A Minibinder on the Helical Face of an Hpt Domain

The target was an Hpt domain from Faecalibacterium, a member of the family of small helical proteins that relay phosphoryl groups in bacterial signalling. The surface the binder covered is mostly helical: a greasy, partly aromatic patch, with arginines around it. No binding was measured for anything described here; structures and outcomes alike are computed predictions.

Target sequence: MNGDYNNVLSRFYDEAMIKRLLGRFIGDTSFRALEQAMAEGDVQAAFNAAHTLRGVCQSLSFTQLCGTLDPITEALRGGNIAAAAADMDKAKREYDVTLSAIRACMEN

Starting binder, 85 residues: GDEELARRLLSLLVEVIMRGRRELERVRRRGGRSPEARRALEEVLAAKRRVTEEMKRRFGEDFSRYAFLISFLVDEFVREYREVA

Backbone model:
Amino acid sequence: MNGDYNNVLSRFYDEAMIKRLLGRFIGDTSFRALEQAMAEGDVQAAFNAAHTLRGVCQSLSFTQLCGTLDPITEALRGGNIAAAAADMDKAKREYDVTLSAIRACMEN
Amino acid sequence: GDEELARRLLSLLVEVIMRGRRELERVRRRGGRSPEARRALEEVLAAKRRVTEEMKRRFGEDFSRYAFLISFLVDEFVREYREVA
Repeated sequence: MNGDYNNVLSRFYDEAMIKRLLGRFIGDTSFRALEQAMAEGDVQAAFNAAHTLRGVCQSLSFTQLCGTLDPITEALRGGNIAAAAADMDKAKREYDVTLSAIRACMEN
Repeated sequence: GDEELARRLLSLLVEVIMRGRRELERVRRRGGRSPEARRALEEVLAAKRRVTEEMKRRFGEDFSRYAFLISFLVDEFVREYREVA
């Protein structure tokens, strides 16, 4: 858990700002870009998307989603698109769980 | 360690942003633009550059852990600046 990040954020954020931050994540296209690059066999684009999304998840402490992206990102760094593909279903399920949690958080 | 350094760099950026937000509030109360608002924006953007450069130097590609939050914090300030400018 990144308690230092939570302390910095709590000094700065009210509820409206937190909702805007989470809304920014929902608008992030990195997972869609990862899926598209994997389907096209574009290893470099897939790596760039996975690395970007992992960074976003790290910033927001989405630990479960980040954990599914770690092996995908490292496989793509090594050029192993088949190994990354094997883990994509798990990442998709965790991404959907994360989006559902965010939407629940953003409802009044 | 690295986590403590990251926390200090983020705190530096937040402190500059908070000072800038106080300047924007003064400008809003007066109604209109002022050189203080522009200077506050310039200070926030300079702090973003310095913090980003130091984090990249210290953390390399692990800078990605902080990039999204840094971008969000600065973009929120720019949005507030545009409301008074």

On the target, Tyr5, Phe12, Met17, Leu21, Phe25, Val56 and Leu60 supplied most of the nonpolar surface, while Arg20, Arg24 and Arg77 supplied positive charge. The starting binder met them with two of its helices. From helix 1, Leu10 lay against target Tyr5, and Ile17, Met18 and Arg21 lay against target Phe12. From helix 3, Phe68 and Phe72 covered the nonpolar patch, and Glu61, Asp75 and Glu76 formed salt bridges with target Arg77, Arg24 and Arg20 respectively. This design was the first "current lead", the one against which a mutant was judged.

1. Per the predictions, p.Glu3Val with p.Arg21Met, both in helix 1, appeared to compromise binding, and by a wide margin. Binder Glu3 had sat near target Asp4, a like charge, and binder Arg21 had lain against target Phe12. The mutant's pose was too uncertain to show what replaced these contacts. Valine removed a repulsion and methionine could in principle still cover a phenylalanine, so the old contacts do not explain the loss. The current lead stayed as it was.

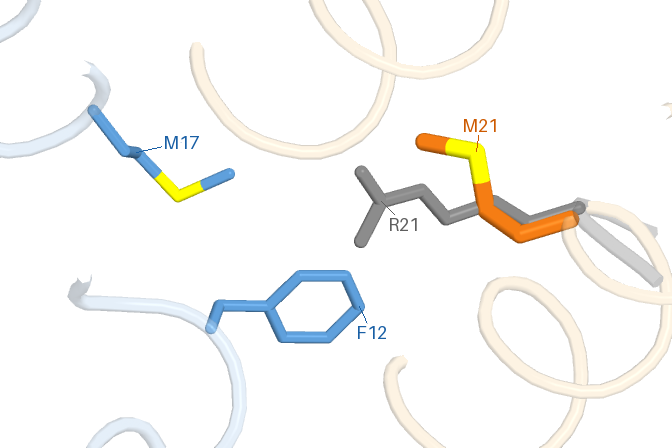
The swap p.Arg21Met beside target Phe12 and Met17, with the old side chain in gray, the new one in orange and the target residues in blue. Throughout, dashed lines are the polar contacts of just the one model drawn; the text follows the consensus of the predictions, so the two can differ.

2. The swaps p.Phe68Glu and p.Arg79Gln, both in helix 3, were predicted to make binding much weaker. Binder Phe68 had been in contact with target Leu21, Arg24, Phe25, Val56, Ser59 and Leu60; binder Arg79 had sat near target Arg20, a like charge. No trustworthy pose came back for the mutant. A likely reason is that glutamate brought a charge into a largely nonpolar setting, though the two swaps were not separated. The current lead was kept.

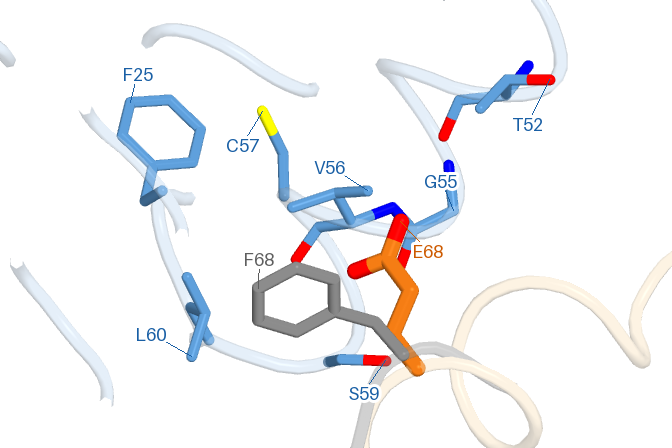
The swap p.Phe68Glu laid onto the earlier design's pose, near target Phe25, Val56, Ser59 and Leu60.

3. Now, when it came to p.Phe72Trp, p.Asp75Ala and p.Glu80Ala in helix 3, predicted binding to the target got far worse. Binder Phe72 had rested on target Met17, Arg20, Leu21 and Arg24, and binder Asp75 had formed a salt bridge with target Arg24; Glu80 had no lasting contact with the target. The new arrangement could not be modelled with assurance. Alanine cannot carry the charge that paired with Arg24, which may have contributed, as may the bulkier tryptophan. The mutant was set aside.

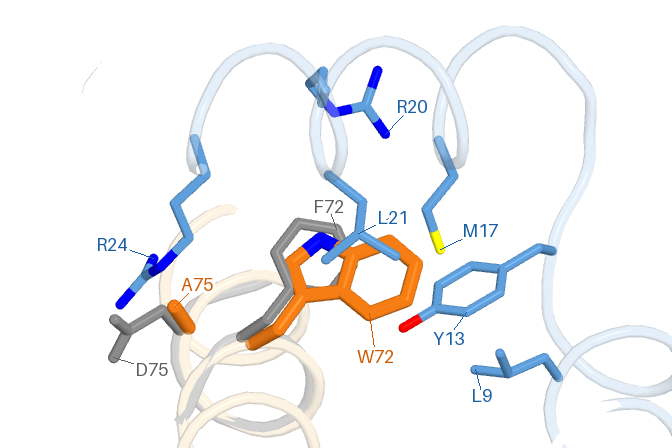
The swaps p.Phe72Trp and p.Asp75Ala laid onto the earlier design's pose, near target Met17, Arg20, Leu21 and Arg24.

4. Predicted binding to the target after p.Val14Ile in helix 1, p.Leu41Val in helix 2 and p.Val74Gly in helix 3: improved, tentatively. Binder Val14 had only grazed target Val8 and Phe12; as isoleucine it settled against Phe12. Positions 41 and 74 had no steady contact with the target before or after. The larger nonpolar side chain at 14 is a plausible source of the gain, but the other two swaps could have acted through the binder's own fold. This mutant became the current lead.

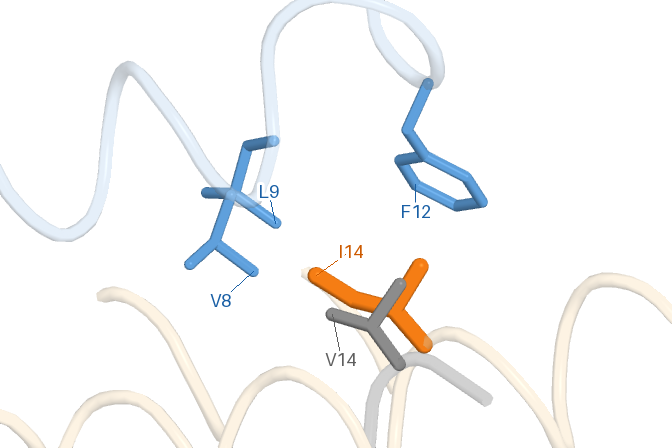
The swap p.Val14Ile near target Val8, Leu9 and Phe12.

5. The modelled complex suggested that p.Leu10Met in helix 1 and p.Leu73Ile in helix 3, versus the current lead, tightened binding to the target. Binder Leu10 had lain against target Tyr5, and methionine kept only a glancing contact there. At position 73, leucine had covered target Phe12; isoleucine covered both Phe12 and Tyr13. The added contact with a second aromatic residue may have outweighed the loss at Tyr5, although the pair was tested only together. Both swaps were carried forward in the new current lead.

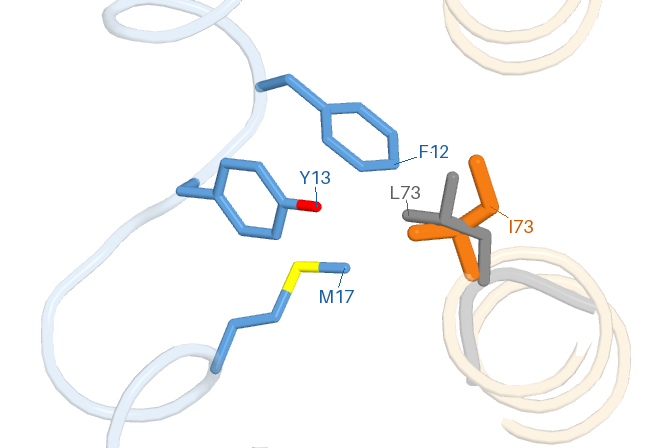
The swap p.Leu73Ile near target Phe12, Tyr13 and Met17.

6. Per the predictions, p.Glu61Met with p.Glu76Asn in helix 3 appeared to compromise binding severely. Binder Glu61 had made a salt bridge with target Arg77. Binder Glu76 had made another with target Arg20, while also lying against Met17. The mutant yielded no dependable pose. Both swaps removed a negative charge that had faced a target arginine, which probably cost favourable pairing, but how the loss divided between them is unknown. The current lead was unchanged.

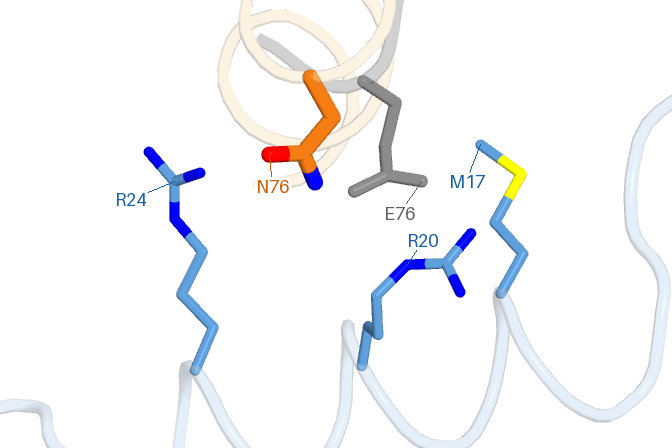
The swap p.Glu76Asn laid onto the earlier design's pose, near target Met17, Arg20 and Arg24.

7. The swaps p.Ile14Val in helix 1 and p.Glu61Asn in helix 3 were predicted to make binding much weaker. Binder Ile14 had been pressed against target Phe12; valine made only light contact with Val8, Leu9 and Phe12. Binder Glu61 gave up its salt bridge with target Arg77, and the backbone of Asn61 instead hydrogen-bonded to target His51. Binder Ile73, itself unaltered, lost its contact with target Tyr13. Less nonpolar bulk at 14 and a missing charge at 61 both fit the result. The current lead remained.

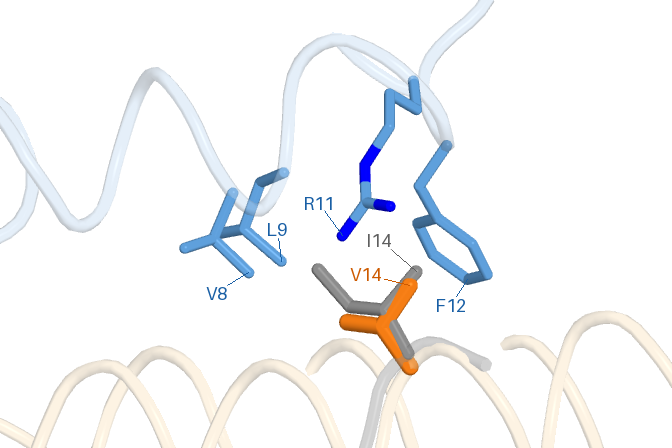
The swap p.Ile14Val near target Val8, Leu9, Arg11 and Phe12.

8. Now, when it came to p.Arg65Gln, p.Tyr66Thr and p.Phe68Val in helix 3, predicted binding to the target got far worse. Binder Arg65 had lain against target Gln58, with its backbone hydrogen-bonded to Ser59. Binder Tyr66 had made slight contact with Ser59, and Phe68 had covered Leu21, Arg24, Phe25, Val56 and Leu60. What the new side chains touched could not be established. Valine is nonpolar but much smaller than phenylalanine, so lost coverage at 68 is a reasonable suspicion, not a proven cause. The mutant was dropped.

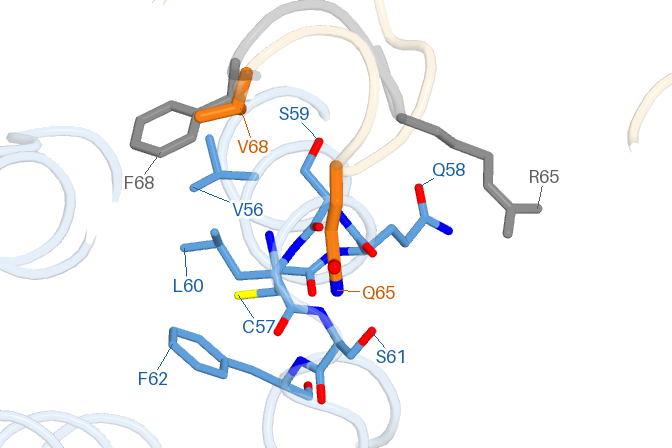
The swaps p.Arg65Gln and p.Phe68Val laid onto the earlier design's pose, near target Val56, Gln58, Ser59 and Leu60.

9. Predicted binding to the target after p.Phe68Ile and p.Ser71Asp in helix 3: reduced, tentatively, but by a large amount. Binder Phe68 had held the same nonpolar patch around target Phe25 and Val56, and binder Ser71 had hydrogen-bonded to target Arg24. The mutant's contacts could not be read reliably. Isoleucine keeps the nonpolar character but lacks the aromatic ring, which may matter here. Aspartate would be expected to suit an arginine, so the contacts give no clear account of its part. The current lead stood.

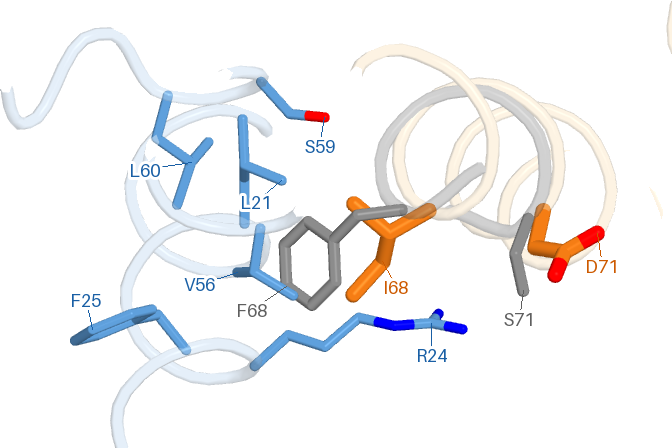
The swaps p.Phe68Ile and p.Ser71Asp laid onto the earlier design's pose, near target Leu21, Arg24, Phe25 and Val56.

10. The modelled complex suggested that p.Val27Ala in helix 1 and p.Glu76Asp in helix 3, versus the current lead, tightened binding to the target. Position 27 had no steady target contact in either form. Binder Glu76 had lain against target Met17 and Arg20 and paired with Arg20; aspartate kept the salt bridge and the contact with Met17. Nearby, binder Arg79 gained contact with Arg20. The preserved negative charge is consistent with the result, though it does not show which swap brought the gain. This mutant became the current lead.

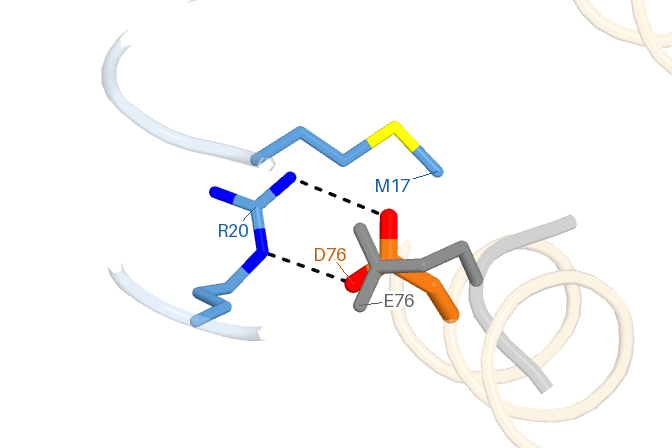
The swap p.Glu76Asp near target Met17 and Arg20.

11. Per the predictions, p.Glu61Leu with p.Phe72Trp in helix 3 appeared to compromise binding by a wide margin. Binder Glu61 had been paired with target Arg77, and binder Phe72 had covered target Met17, Arg20, Leu21 and Arg24. The pose was too doubtful to reveal any replacement contacts. Leucine cannot offer Arg77 a negative charge, and tryptophan may have been too large for the space phenylalanine had filled; either could have contributed. The current lead was retained.

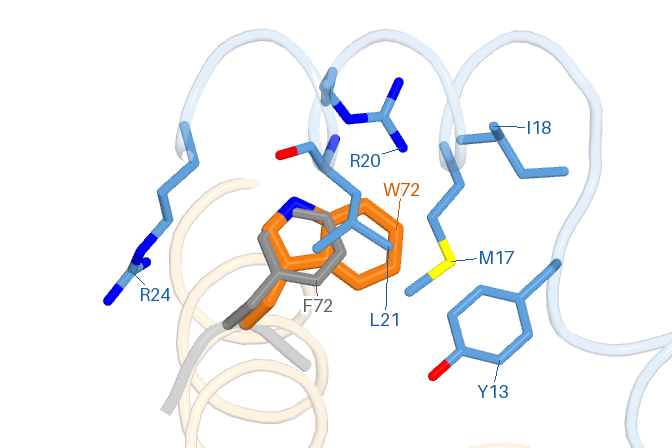
The swap p.Phe72Trp laid onto the earlier design's pose, near target Met17, Arg20, Leu21 and Arg24.

12. The swaps p.Arg7Gln in helix 1 and p.Leu69Asn in helix 3 were predicted to make binding much weaker. Binder Arg7 had lain against target Tyr5, and binder Leu69 against target Leu21 and Ser59. Neither new side chain could be placed with confidence. Asparagine put a polar group where leucine had met Leu21, a likely penalty, but the contribution of position 7 was not isolated. The mutant was not carried forward.

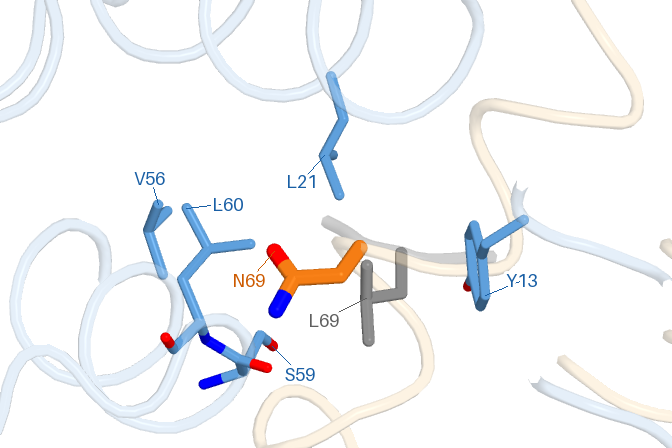
The swap p.Leu69Asn laid onto the earlier design's pose, near target Leu21, Val56, Ser59 and Leu60.

13. Now, when it came to p.Tyr66Asn and p.Phe68Asn in helix 3, predicted binding to the target got far worse. Binder Tyr66 had made only slight contact with target Ser59, whereas Phe68 had covered Leu21, Arg24, Phe25, Val56 and Leu60. The model gave no firm view of the altered interface. A polar amide is a poor match for that mainly nonpolar patch, so the swap at 68 may have weighed heavily. The current lead was unaltered.

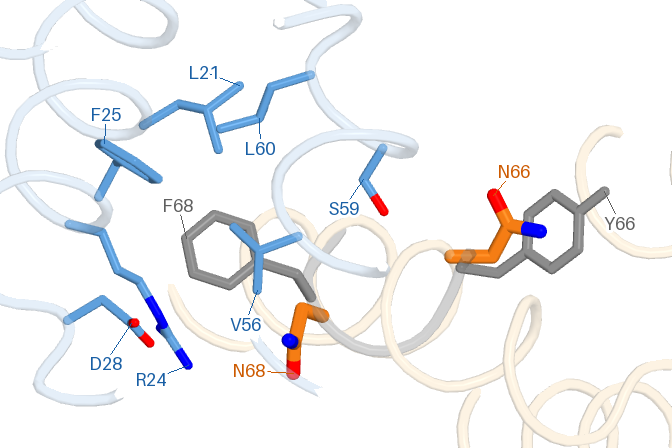
The swaps p.Tyr66Asn and p.Phe68Asn laid onto the earlier design's pose, near target Leu21, Phe25, Val56 and Ser59.

14. Predicted binding to the target after p.Glu4Asp in helix 1 and p.Arg65Tyr and p.Ser71Thr in helix 3: reduced, tentatively, and again by a large amount. Binder Glu4 had no lasting target contact. Binder Arg65 had lain against target Gln58, its backbone hydrogen-bonded to Ser59, and binder Ser71 had hydrogen-bonded to Arg24. No reliable new contacts emerged. Threonine retains a hydroxyl group and aspartate retains the charge, so the contacts do not settle which swap did the harm. The current lead was kept.

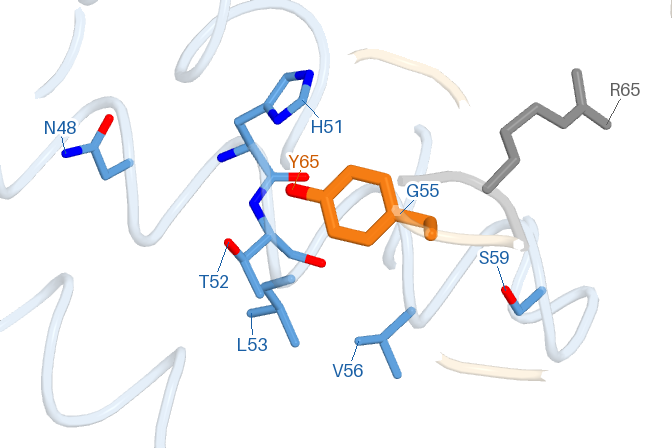
The swap p.Arg65Tyr laid onto the earlier design's pose, near target His51, Val56 and Ser59.

15. The modelled complex suggested that p.Arg21Lys in helix 1 and p.Phe68Ser in helix 3, versus the current lead, greatly loosened binding to the target. The side chain of binder Arg21 had hydrogen-bonded to the backbone of target Phe12 and lain against that residue; Phe68 had covered the patch around Phe25. The mutant's pose was not dependable. Serine is small and polar, which probably left that patch poorly covered. Lysine kept the positive charge, and its own effect remains unknown. The mutant was rejected.

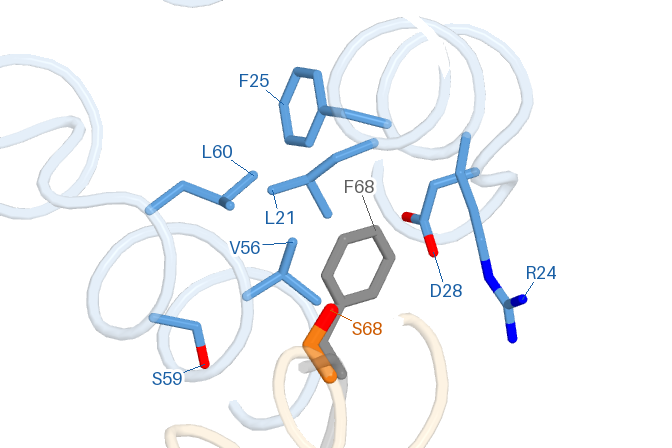
The swap p.Phe68Ser laid onto the earlier design's pose, near target Leu21, Phe25, Val56 and Leu60.

16. Per the predictions, p.Phe72Ser with p.Ile73Leu in helix 3 appeared to compromise binding strongly. Binder Phe72 had covered target Met17, Arg20, Leu21 and Arg24, and binder Ile73 had lain against Phe12, Tyr13 and Met17. The new contacts could not be determined. Serine offers far less nonpolar surface than phenylalanine, a probable cost. The return to leucine at 73 was not tested alone. The current lead stayed in place.

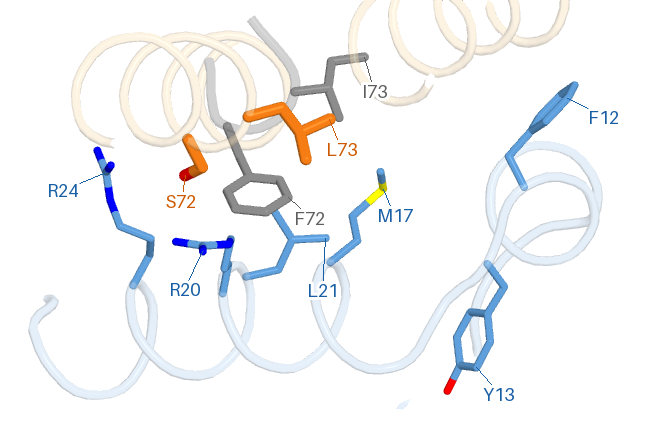
The swaps p.Phe72Ser and p.Ile73Leu near target Phe12, Tyr13, Met17 and Leu21.

17. The swaps p.Phe68Met and p.Leu69Trp in helix 3 were predicted to make binding much weaker. Binder Phe68 had covered target Leu21, Arg24, Phe25, Val56 and Leu60, and binder Leu69 had touched Leu21 and Ser59. Again the model could not settle on a pose. Both replacements can make nonpolar contacts, so polarity does not explain the loss; a poor match of size or shape may. The current lead was not replaced.

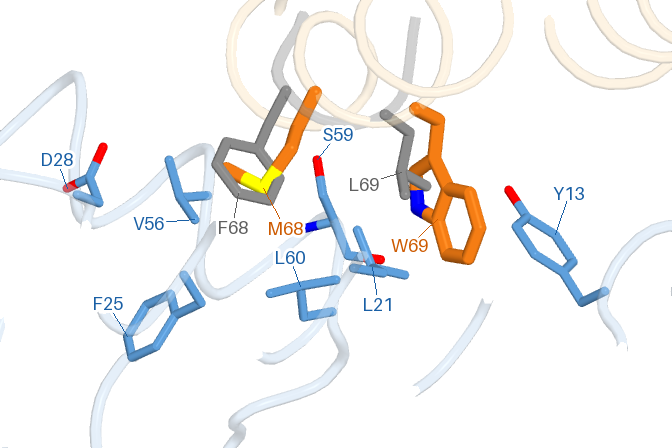
The swaps p.Phe68Met and p.Leu69Trp laid onto the earlier design's pose, near target Leu21, Phe25, Val56 and Leu60.

The best design overall was therefore the mutant of paragraph 10, predicted to bind far better than the starting binder. It carried p.Leu10Met, p.Val14Ile, p.Val27Ala, p.Leu41Val, p.Leu73Ile, p.Val74Gly and p.Glu76Asp.

Final binder: GDEELARRLMSLLIEVIMRGRRELERARRRGGRSPEARRAVEEVLAAKRRVTEEMKRRFGEDFSRYAFLISFIGDDFVREYREVA

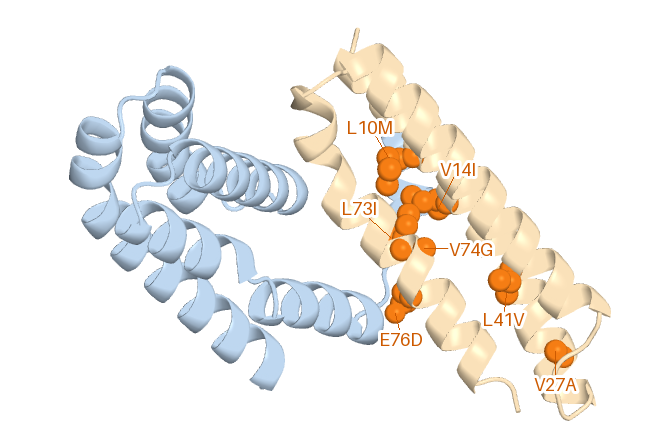
The whole final complex, with the target in pale blue, the binder in pale orange and the side chains that differ from the start as orange spheres.

What this target wants from a binder, as far as the predictions go, is a nonpolar centre with acids set opposite its arginines. They favor phenylalanine at binder position 68, over the target patch of Leu21, Phe25, Val56 and Leu60: glutamate, valine, isoleucine, asparagine, serine and methionine all came with large predicted losses, though always beside another swap. They also favor phenylalanine at 72, where neither tryptophan nor serine was tolerated in the combinations tried, and leucine at 69, where asparagine and tryptophan fared no better.

Around target Phe12, isoleucine at binder positions 14 and 73 appeared in the improved designs, and mutants that reversed either swap lost ground, again in company. Acids were favored at 61, 75 and 76, facing target Arg77, Arg24 and Arg20. At 76 aspartate served in the best design, whereas the mutant with uncharged asparagine fell far behind.

Binder Arg7, Arg21, Arg65 and Ser71 are best left alone until tested singly, since every mutant that altered them fared much worse with the cause unresolved. The swaps at 27, 41 and 74 touched nothing on the target, so any benefit from them would have to be indirect. The predictions advise against polar or undersized side chains at 68 and 72, and against removing the acids that face the target's arginines.